Q: The target is a cytoplasmic protein from a Nitrospinota bacterium: MSENATGSRPPYIPGTPEELDAVIAAPDNHEIVFENERVRVLRVTIQPGELEKEHTHKWESVFTIMSFPKLTYYNEKGEACAISEDRREGVPFWLGREGLHAVENHGDKPLEAIRVEIKD

The starting antibody Fv, numbered sequentially along each chain, is: VH: EVQLVESGGGLVQPGGSLRLSCAASGFTINSKAIHWVRQAPGKGLEWVASIQVRVKFSSYADSVKGRFTISADTSKNTAYLQMNSLRAEDTAVYYCARKGPKNTGSPNYFAYWGQGTLVTVSS VL: DIQMTQSPSSLSASVGDRVTITCRASQSIYNLLAWYQQKPGKAPKLLIYSANKLQSGVPSRFSGSRSGTDFTLTISSLQPEDFATYYCQQNWGRRPTFGQGTKVEIK

Co-folded model of the target and the binder:
């Protein structure tokens, strides 16, 4: 648990404008690599020192991190939020829908992940 | 090599219309957003519009919303800016631009620009 | 929309001078700021991205820095090819916005 994290992870708000969806608002960090009527699969990439643009995720997801640098997760107020300490490279975990947020890579290697979004 | 070439500028009267083209090469416009940025004579830069073909999303500056329409033809690898109800304040050089790849210019910054095409709105 | 206030609007300098140009954002934009150089009749050229990172092919005499919402472009030793207009641009907001520009002229 980070001693500096004071923010709450933002809940997804129904009615959020489409332009804030991850693939629209942060397209260089969220590449669609597969999509059908059930799922949308994203390749997530954040380079060392990069802060992604603010965005939302409207669907629940299975998230698998392949390259896991030091990250800071900012909520809609710019507050750092805790990142679960049990996350490991190659181990899938569940993420709920996310309100407006942005992630910064403080490490010296890229964040690389696959996010499988489950459509309603 | 990434290249962007604008065309379609010219002299038009107020209330008139023009369509600008941005021919892209070295990448597919389906993979990267195309932006239009304009610069009035002797003035600074103003973002005008963008299109993300893959996700079918377009965005406009408030100053042109309702009058300008951005579109794309992927078979010609070309984006268009349809400008209607033109006003004197629309007089500018119009650039099309694309953001750099992650490893050369980081996302969100315009690394590639065309040469520009001049639109003059005058009686 | 996020306003970018750029200063000065113009400056005169000699070859070899240290030149400093500033931009202030109307709200936090973190480090999502770029600097562009534009010469007459040419398209803008990206110099600095992410506030302080040098674009490939740009000379090391160019540097950028950030303090809160204040951003600075520095040219450590001005060269003849550096006489141009410089623009900052934020890309944190939904729409990119530019500063009004700073024209760097020969003294």
């Amino acid at each position: 648990m980070s001693e500096n994290a004071t923010g709450s992870r933002p809940p997804y708000i129904p009615g959020t404008p489409e332009e804030l969806d991850a693939v629209i608002a942060a397209p260089d960090n969220h590449e669609i690599v597969f999509e059908n009527e059930r799922v949308r699969v994203l390749r997530v990439t954040i380079q060392p020192g990069e802060l992604e643009k603010e965005h939302t995720h409207k669907w629940e997801s299975v998230f698998t991190i392949m390259s896991f640098p030091k990250l800071t997760y900012y909520n809609e107020k710019g507050e750092a939020c805790a990142i679960s300490e049990d996350r490991r490279e190659g181990v899938p975990f569940w993420l709920g829908r996310e309100g407006l947020h942005a992630v910064e890579n403080h490490g010296d290697k890229p964040l690389e992940a696959i996010r499988v979004e489950i459509k309603d | 090599e990434v290249q962007l070439v604008e065309s379609g500028g010219g002299l038009v009267q107020p209330g008139g219309s023009l369509r600008l083209s941005c021919a892209a090469s070295g990448f597919t416009i389906n993979s990267k957003a195309i932006h239009w940025v304009r610069q009035a004579p002797g003035k600074g830069l103003e973002w005008v519009a963008s299109i993300q073909v893959r996700v079918k999303f377009s965005s406009y500056a408030d100053s042109v919303k309702g009058r300008f329409t951005i579109s794309a033809d992927t078979s010609k690898n070309t984006a268009y800016l349809q400008m209607n109800s033109l006003r004197a304040e629309d007089t500018a050089v119009y650039y099309c631009a694309r953001k750099g790849p992650k490893n050369t210019g980081s996302p969100n910054y315009f690394a590639y620009w065309g040469q520009g095409t001049l639109v003059t709105v005058s009686s | 929309d996020i306003q970018m206030t750029q200063s000065p609007s113009s400056l005169s300098a000699s070859v070899g001078d240290r030149v400093t140009i500033t931009c202030r954002a109307s709200q936090s934009i973190y480090n999502l700021l770029a600097w562009y150089q534009q010469k007459p009749g040419k398209a803008p050229k990206l110099l600095i991205y992410s506030a302080n990172k040098l674009q490939s092919g740009v000379p090391s005499r160019f540097s950028g820095s950030r303090s809160g919402t204040d951003f600075t472009l520095t040219i450590s030793s001005l060269q003849p090819e550096d006489f141009a207009t410089y623009y900052c641009q934020q890309n944190w907001g939904r729409r990119p916005t530019f500063g009004q520009g700073t024209k760097v002229e020969i003294k």

A: All structures and outcomes here are computed predictions, not laboratory measurements.

Q: The first step is heavy-chain Q52A with light-chain N91Y. Q52 hydrogen-bonds to the backbone of target I24, and N91 to target K53. What happens?

A: Predicted affinity falls sharply, and no reliable pose emerges. Alanine cannot make glutamine's hydrogen bond, and tyrosine may crowd K53, but either change could be responsible.

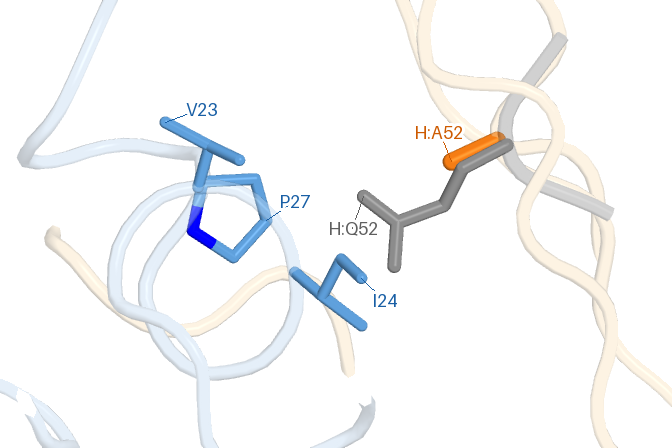
Heavy-chain Q52A laid onto the earlier pose near target V23, I24 and P27, with the old side chain gray, the new one orange and the target blue. The close-ups each come from a single predicted structure, whose polar contacts are dashed; the discussion ignores those that don't recur across predictions.

Q: What about light-chain L32F, in CDR-L1, where leucine rests against target L51?

A: It is predicted to bind more tightly and becomes the baseline. The phenylalanine keeps L51 and also reaches target K53, probably because its broad ring can cover both the leucine and the lysine's hydrocarbon stem.

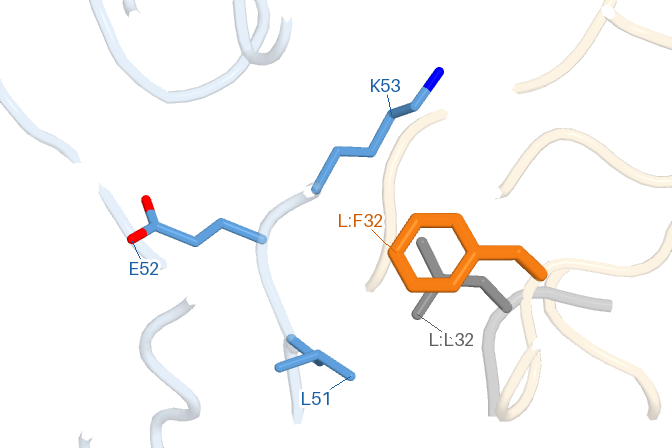
Light-chain L32F beside target L51, E52 and K53.

Q: Next comes heavy-chain G105F with light-chain W92P/R94N. G105 has no steady contact, W92 lies against target L51, K53 and E54, and R94 forms a salt bridge with target E19.

A: This is a much poorer predicted binder, with no dependable pose. Losing tryptophan's large surface and stiffening CDR-L3 with proline is a plausible cause, though the three changes cannot be separated.

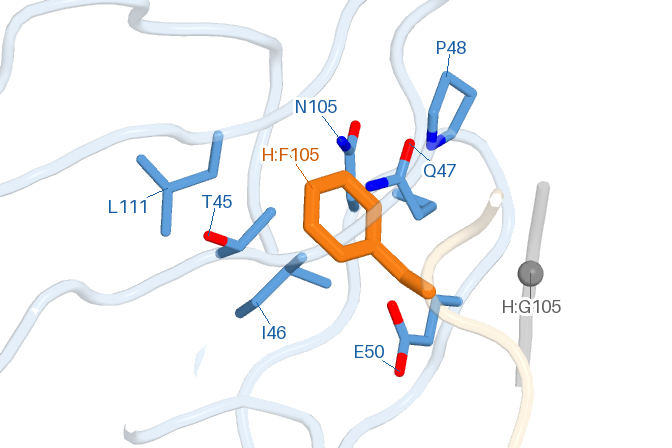
Heavy-chain G105F laid onto the earlier pose, near target residues including Q47, P48 and E50.

Q: And heavy-chain G105I with light-chain Y30R/R94Q? Y30 sits against target L51, while G105 and R94 are as before.

A: The set is predicted to be harmless but no help, so the baseline stays. I105 finds no steady partner, R30 still touches L51, and Q94 lies against target E19 and L20 without the salt bridge. Light-chain N91 also loses a hydrogen bond to target K53. Those bonds seem dispensable in this combination.

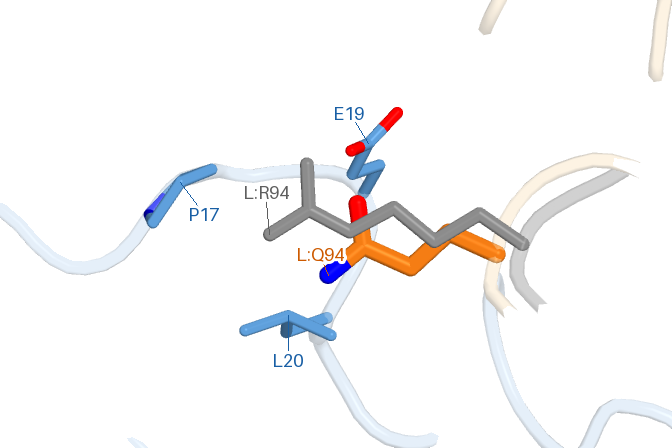
Light-chain R94Q near target P17, E19 and L20.

Q: Now take heavy-chain G100P/P107K, in CDR-H3, with light-chain N91D. G100 has no steady contact, P107 only grazes target D28 and E50, and N91 hydrogen-bonds to target K53.

A: Predicted affinity rises, and all three are carried forward. K107 lies against D28 and forms a salt bridge with E50. D91 keeps the backbone hydrogen bond to K53 and adds a salt bridge, while P100 stays off the target. Elsewhere, heavy-chain Q52 meets target P27, and heavy-chain K102 trades its hydrogen bond to D28's backbone for a bridge to target E31. Better charge matching is the likely reason, though no single change can claim it.

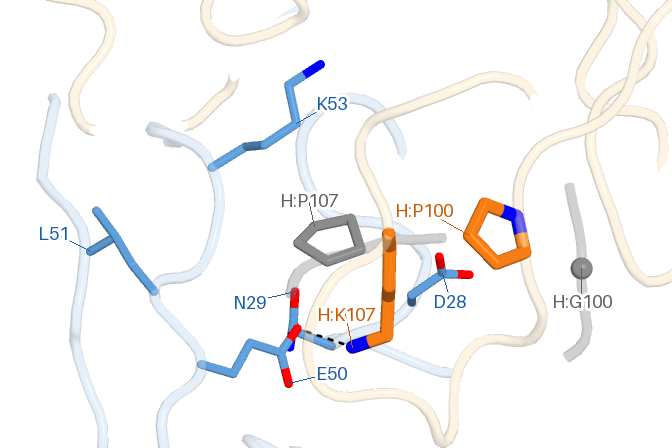
Heavy-chain G100P/P107K with target D28, N29, E50, L51 and K53.

Q: Suppose heavy-chain K107P undoes that lysine, which touches target D28 and E50, alongside light-chain G93L, where the backbone hydrogen-bonds to target K53.

A: The pair is predicted to be very harmful. P107 has no steady contact, and L93 loses the hydrogen bond, only brushing target L20, E54 and L100. The Q52–P27 and K102–E31 contacts also go. Earlier designs managed with P107, so the glycine may matter too, perhaps by permitting a backbone shape that leucine resists.

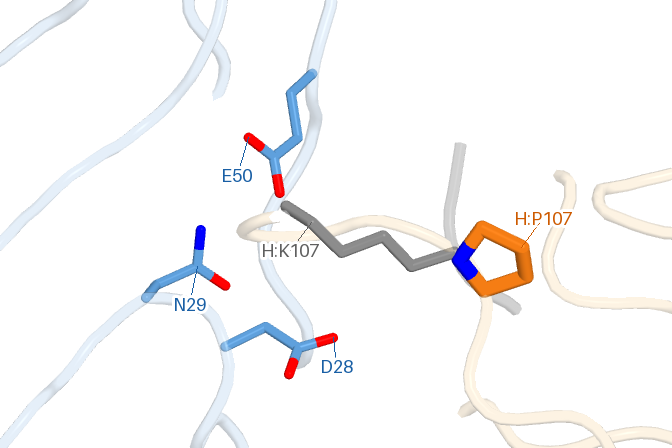
Heavy-chain K107P near target D28, N29 and E50.

Q: How does heavy-chain K107I fare with light-chain F32V? The lysine bridges to target E50, and the ring covers target L51 and K53.

A: Predicted binding is far weaker. I107 still touches target D28 but has no charge to offer E50, and the short V32 hardly reaches L51. Both losses probably contribute.

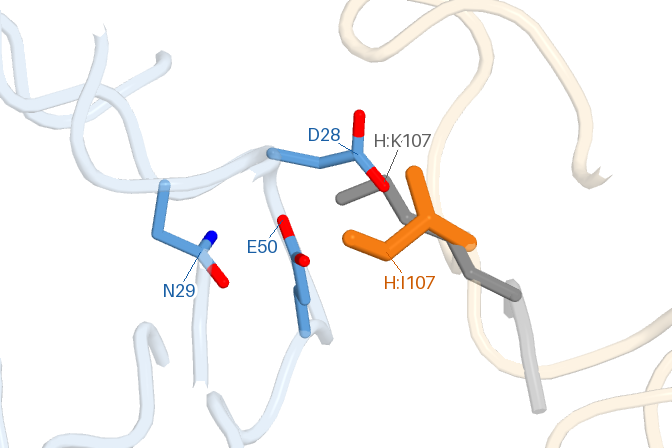
Heavy-chain K107I near target D28, N29 and E50.

Q: What of heavy-chain Q52W/F57Y with light-chain F32I? In CDR-H2, Q52 contacts target I24 and P27, and F57 rests on target E18, E19 and I24. F32 covers target L51 and K53.

A: Together they are predicted to diminish binding greatly, leaving no trustworthy pose. Tryptophan may be too bulky for glutamine's place, and isoleucine lacks the ring's reach, but the blame cannot be assigned.

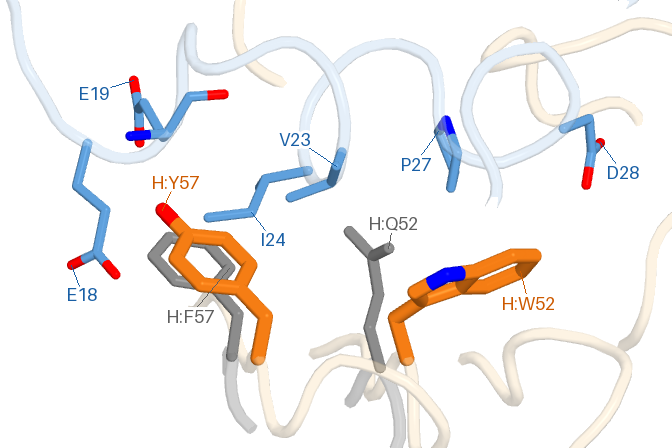
Heavy-chain Q52W/F57Y laid onto the earlier pose near target E18, E19, V23, I24, P27 and D28.

Q: Heavy-chain T104R replaces a threonine that just skims target Q47 and E50. What does that do?

A: Predicted affinity is essentially unchanged, and the baseline stands. The arginine finds no steady partner, so its charge apparently goes unused. The Q52–P27 contact and light-chain G93's hydrogen bond to target K53 drop out with no evident cost.

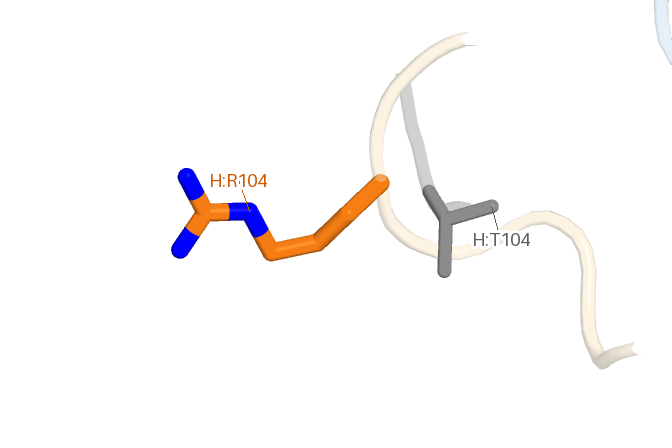
Heavy-chain T104R, with no target residue close enough to draw.

Q: Consider heavy-chain K107R with light-chain R94H. K107 bridges to target E50, while R94 bridges to target E19 and touches target L20.

A: The variant is predicted to bind much more weakly. R107 barely reaches D28 and E50, and H94 keeps its neighbors but swaps the salt bridge for a hydrogen bond. Heavy-chain K102 regains its bond to D28's backbone but loses E31, heavy-chain K32 loses its bridge to D28, and Q52 leaves P27. Since R94Q was tolerated in another combination, suspicion falls on R107, whose broader tip may fit poorly despite the matching charge.

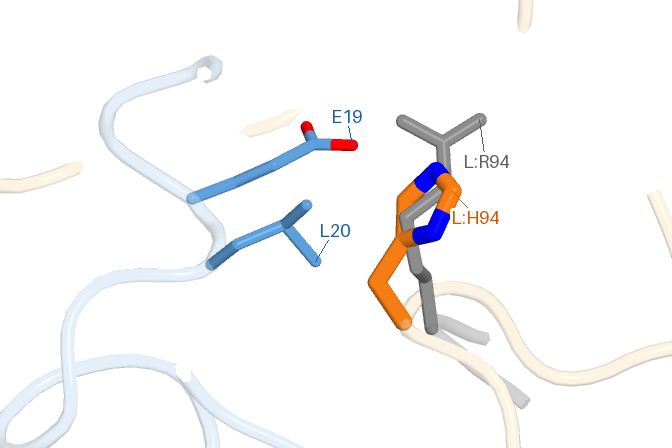
Light-chain R94H beside target E19 and L20.

Q: Then there is heavy-chain R54K/G105P. R54, in CDR-H2, has no steady contact, and G105 now lightly touches target Q47 and E50.

A: This is predicted to boost binding, and both changes join the baseline. K54 forms a salt bridge with target E31, while P105 skims the target loop from Q47 to E50. The bridge may help, and proline may steady CDR-H3, but neither is tested alone.

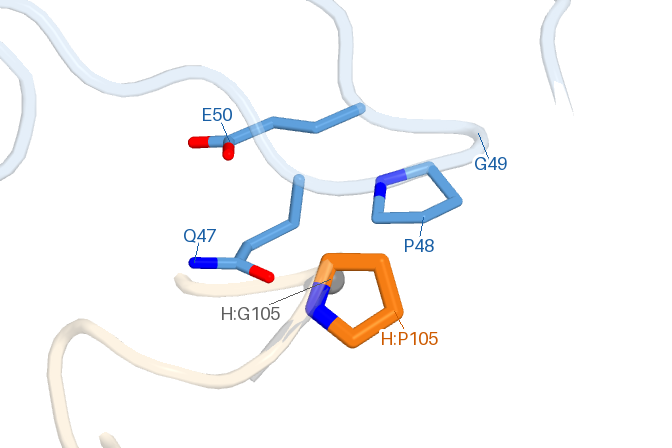
Heavy-chain G105P along target Q47, P48, G49 and E50.

Q: What follows from heavy-chain N108F with light-chain Y30M? N108 lies against target K53, and Y30 against target L51.

A: It is a poorer predicted binder. Both contacts persist, M30 adds target Y74, and light-chain W92 gains target A102 and a hydrogen bond to target E54, though Q52 loses P27. The contacts do not explain the decline.

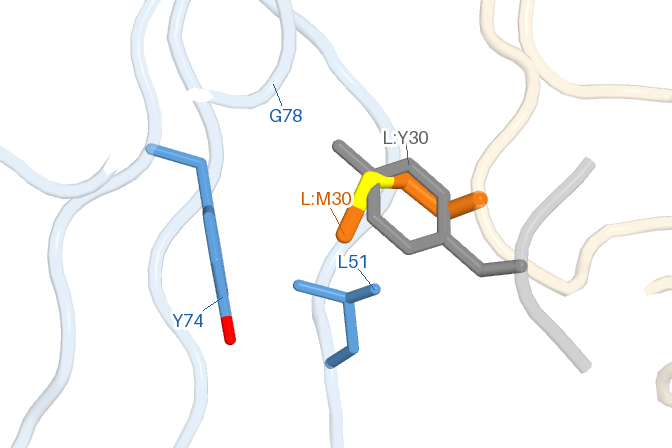
Light-chain Y30M near target L51, Y74 and G78.

Q: And heavy-chain K102N alone, where the lysine rests on target D28?

A: Predicted affinity falls. Asparagine still touches D28, so the likely loss is the positive charge near acidic D28 and E31.

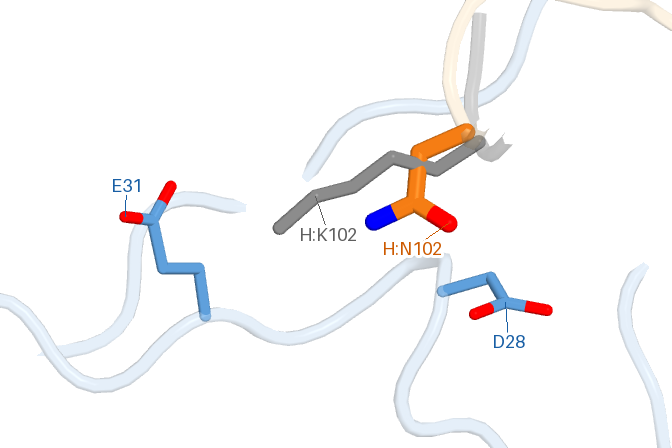
Heavy-chain K102N near target D28 and E31.

Q: Light-chain D91Q replaces the aspartate that has a salt bridge and a backbone hydrogen bond to target K53. How does it compare?

A: It is predicted to be neutral and is not kept. Q91 retains only the backbone bond. Heavy-chain S59 and light-chain R95 pick up target E19, while heavy-chain Q52, K54 and K107 let go of target P27, E31 and D28, respectively. The bridge to K53 seems optional, or the new contacts compensate.

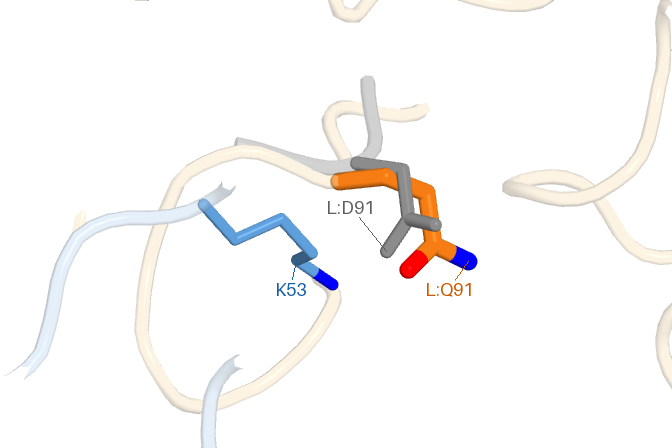
Light-chain D91Q beside target K53.

Q: What about heavy-chain F57Y/T104H with light-chain R94L? F57 rests on target E18, E19 and I24, T104 grazes target Q47 and E50, and R94 bridges to target E19.

A: Predicted binding stays about level, so the baseline holds. Y57 keeps the same neighbors, H104 has no steady contact, and L94 lies against target E19, L20 and A25. Nonpolar contact may stand in for the lost bridge.

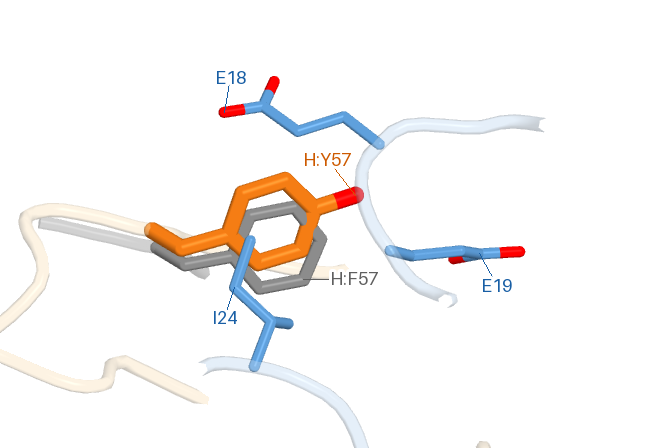
Heavy-chain F57Y against target E18, E19 and I24.

Q: Which design is best overall?

A: The one with heavy-chain R54K/G100P/G105P/P107K and light-chain L32F/N91D. It is predicted to bind far more tightly than the start, with a confidently modelled interface: VH: EVQLVESGGGLVQPGGSLRLSCAASGFTINSKAIHWVRQAPGKGLEWVASIQVKVKFSSYADSVKGRFTISADTSKNTAYLQMNSLRAEDTAVYYCARKPPKNTPSKNYFAYWGQGTLVTVSS VL: DIQMTQSPSSLSASVGDRVTITCRASQSIYNFLAWYQQKPGKAPKLLIYSANKLQSGVPSRFSGSRSGTDFTLTISSLQPEDFATYYCQQDWGRRPTFGQGTKVEIK

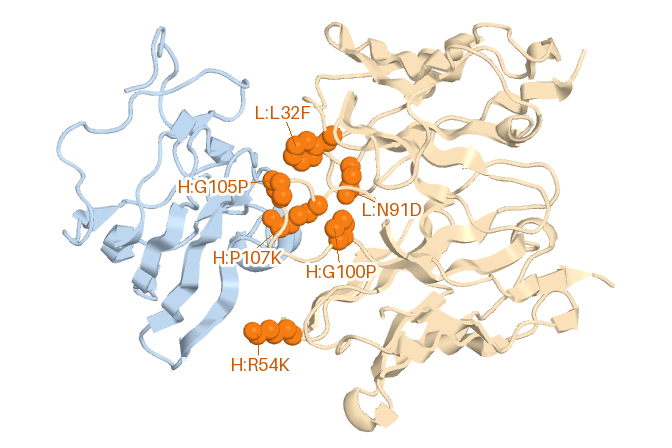
The final complex, with the target pale blue, the binder pale orange and the changed side chains as orange spheres.

Q: So what does this target want from a binder?

A: The predictions favor positive charge facing target D28, E31 and E50, supplied by lysines at heavy-chain 32, 54, 102 and 107. Around target L51 and K53, they favor aromatic cover from light-chain F32 and W92, with glycine at light-chain 93 and aspartate or glutamine at 91. Against the target helix around I24, the best design keeps heavy-chain Q52 for its hydrogen bond and a ring at heavy-chain 57. Heavy-chain 104 and light-chain 94 look more tolerant.

The predictions argue against giving up the charge at heavy-chain 102. They also disfavor replacing heavy-chain K107, even with arginine, or heavy-chain Q52, shrinking light-chain F32, and disturbing light-chain W92 or G93, although that evidence comes mostly from combined changes.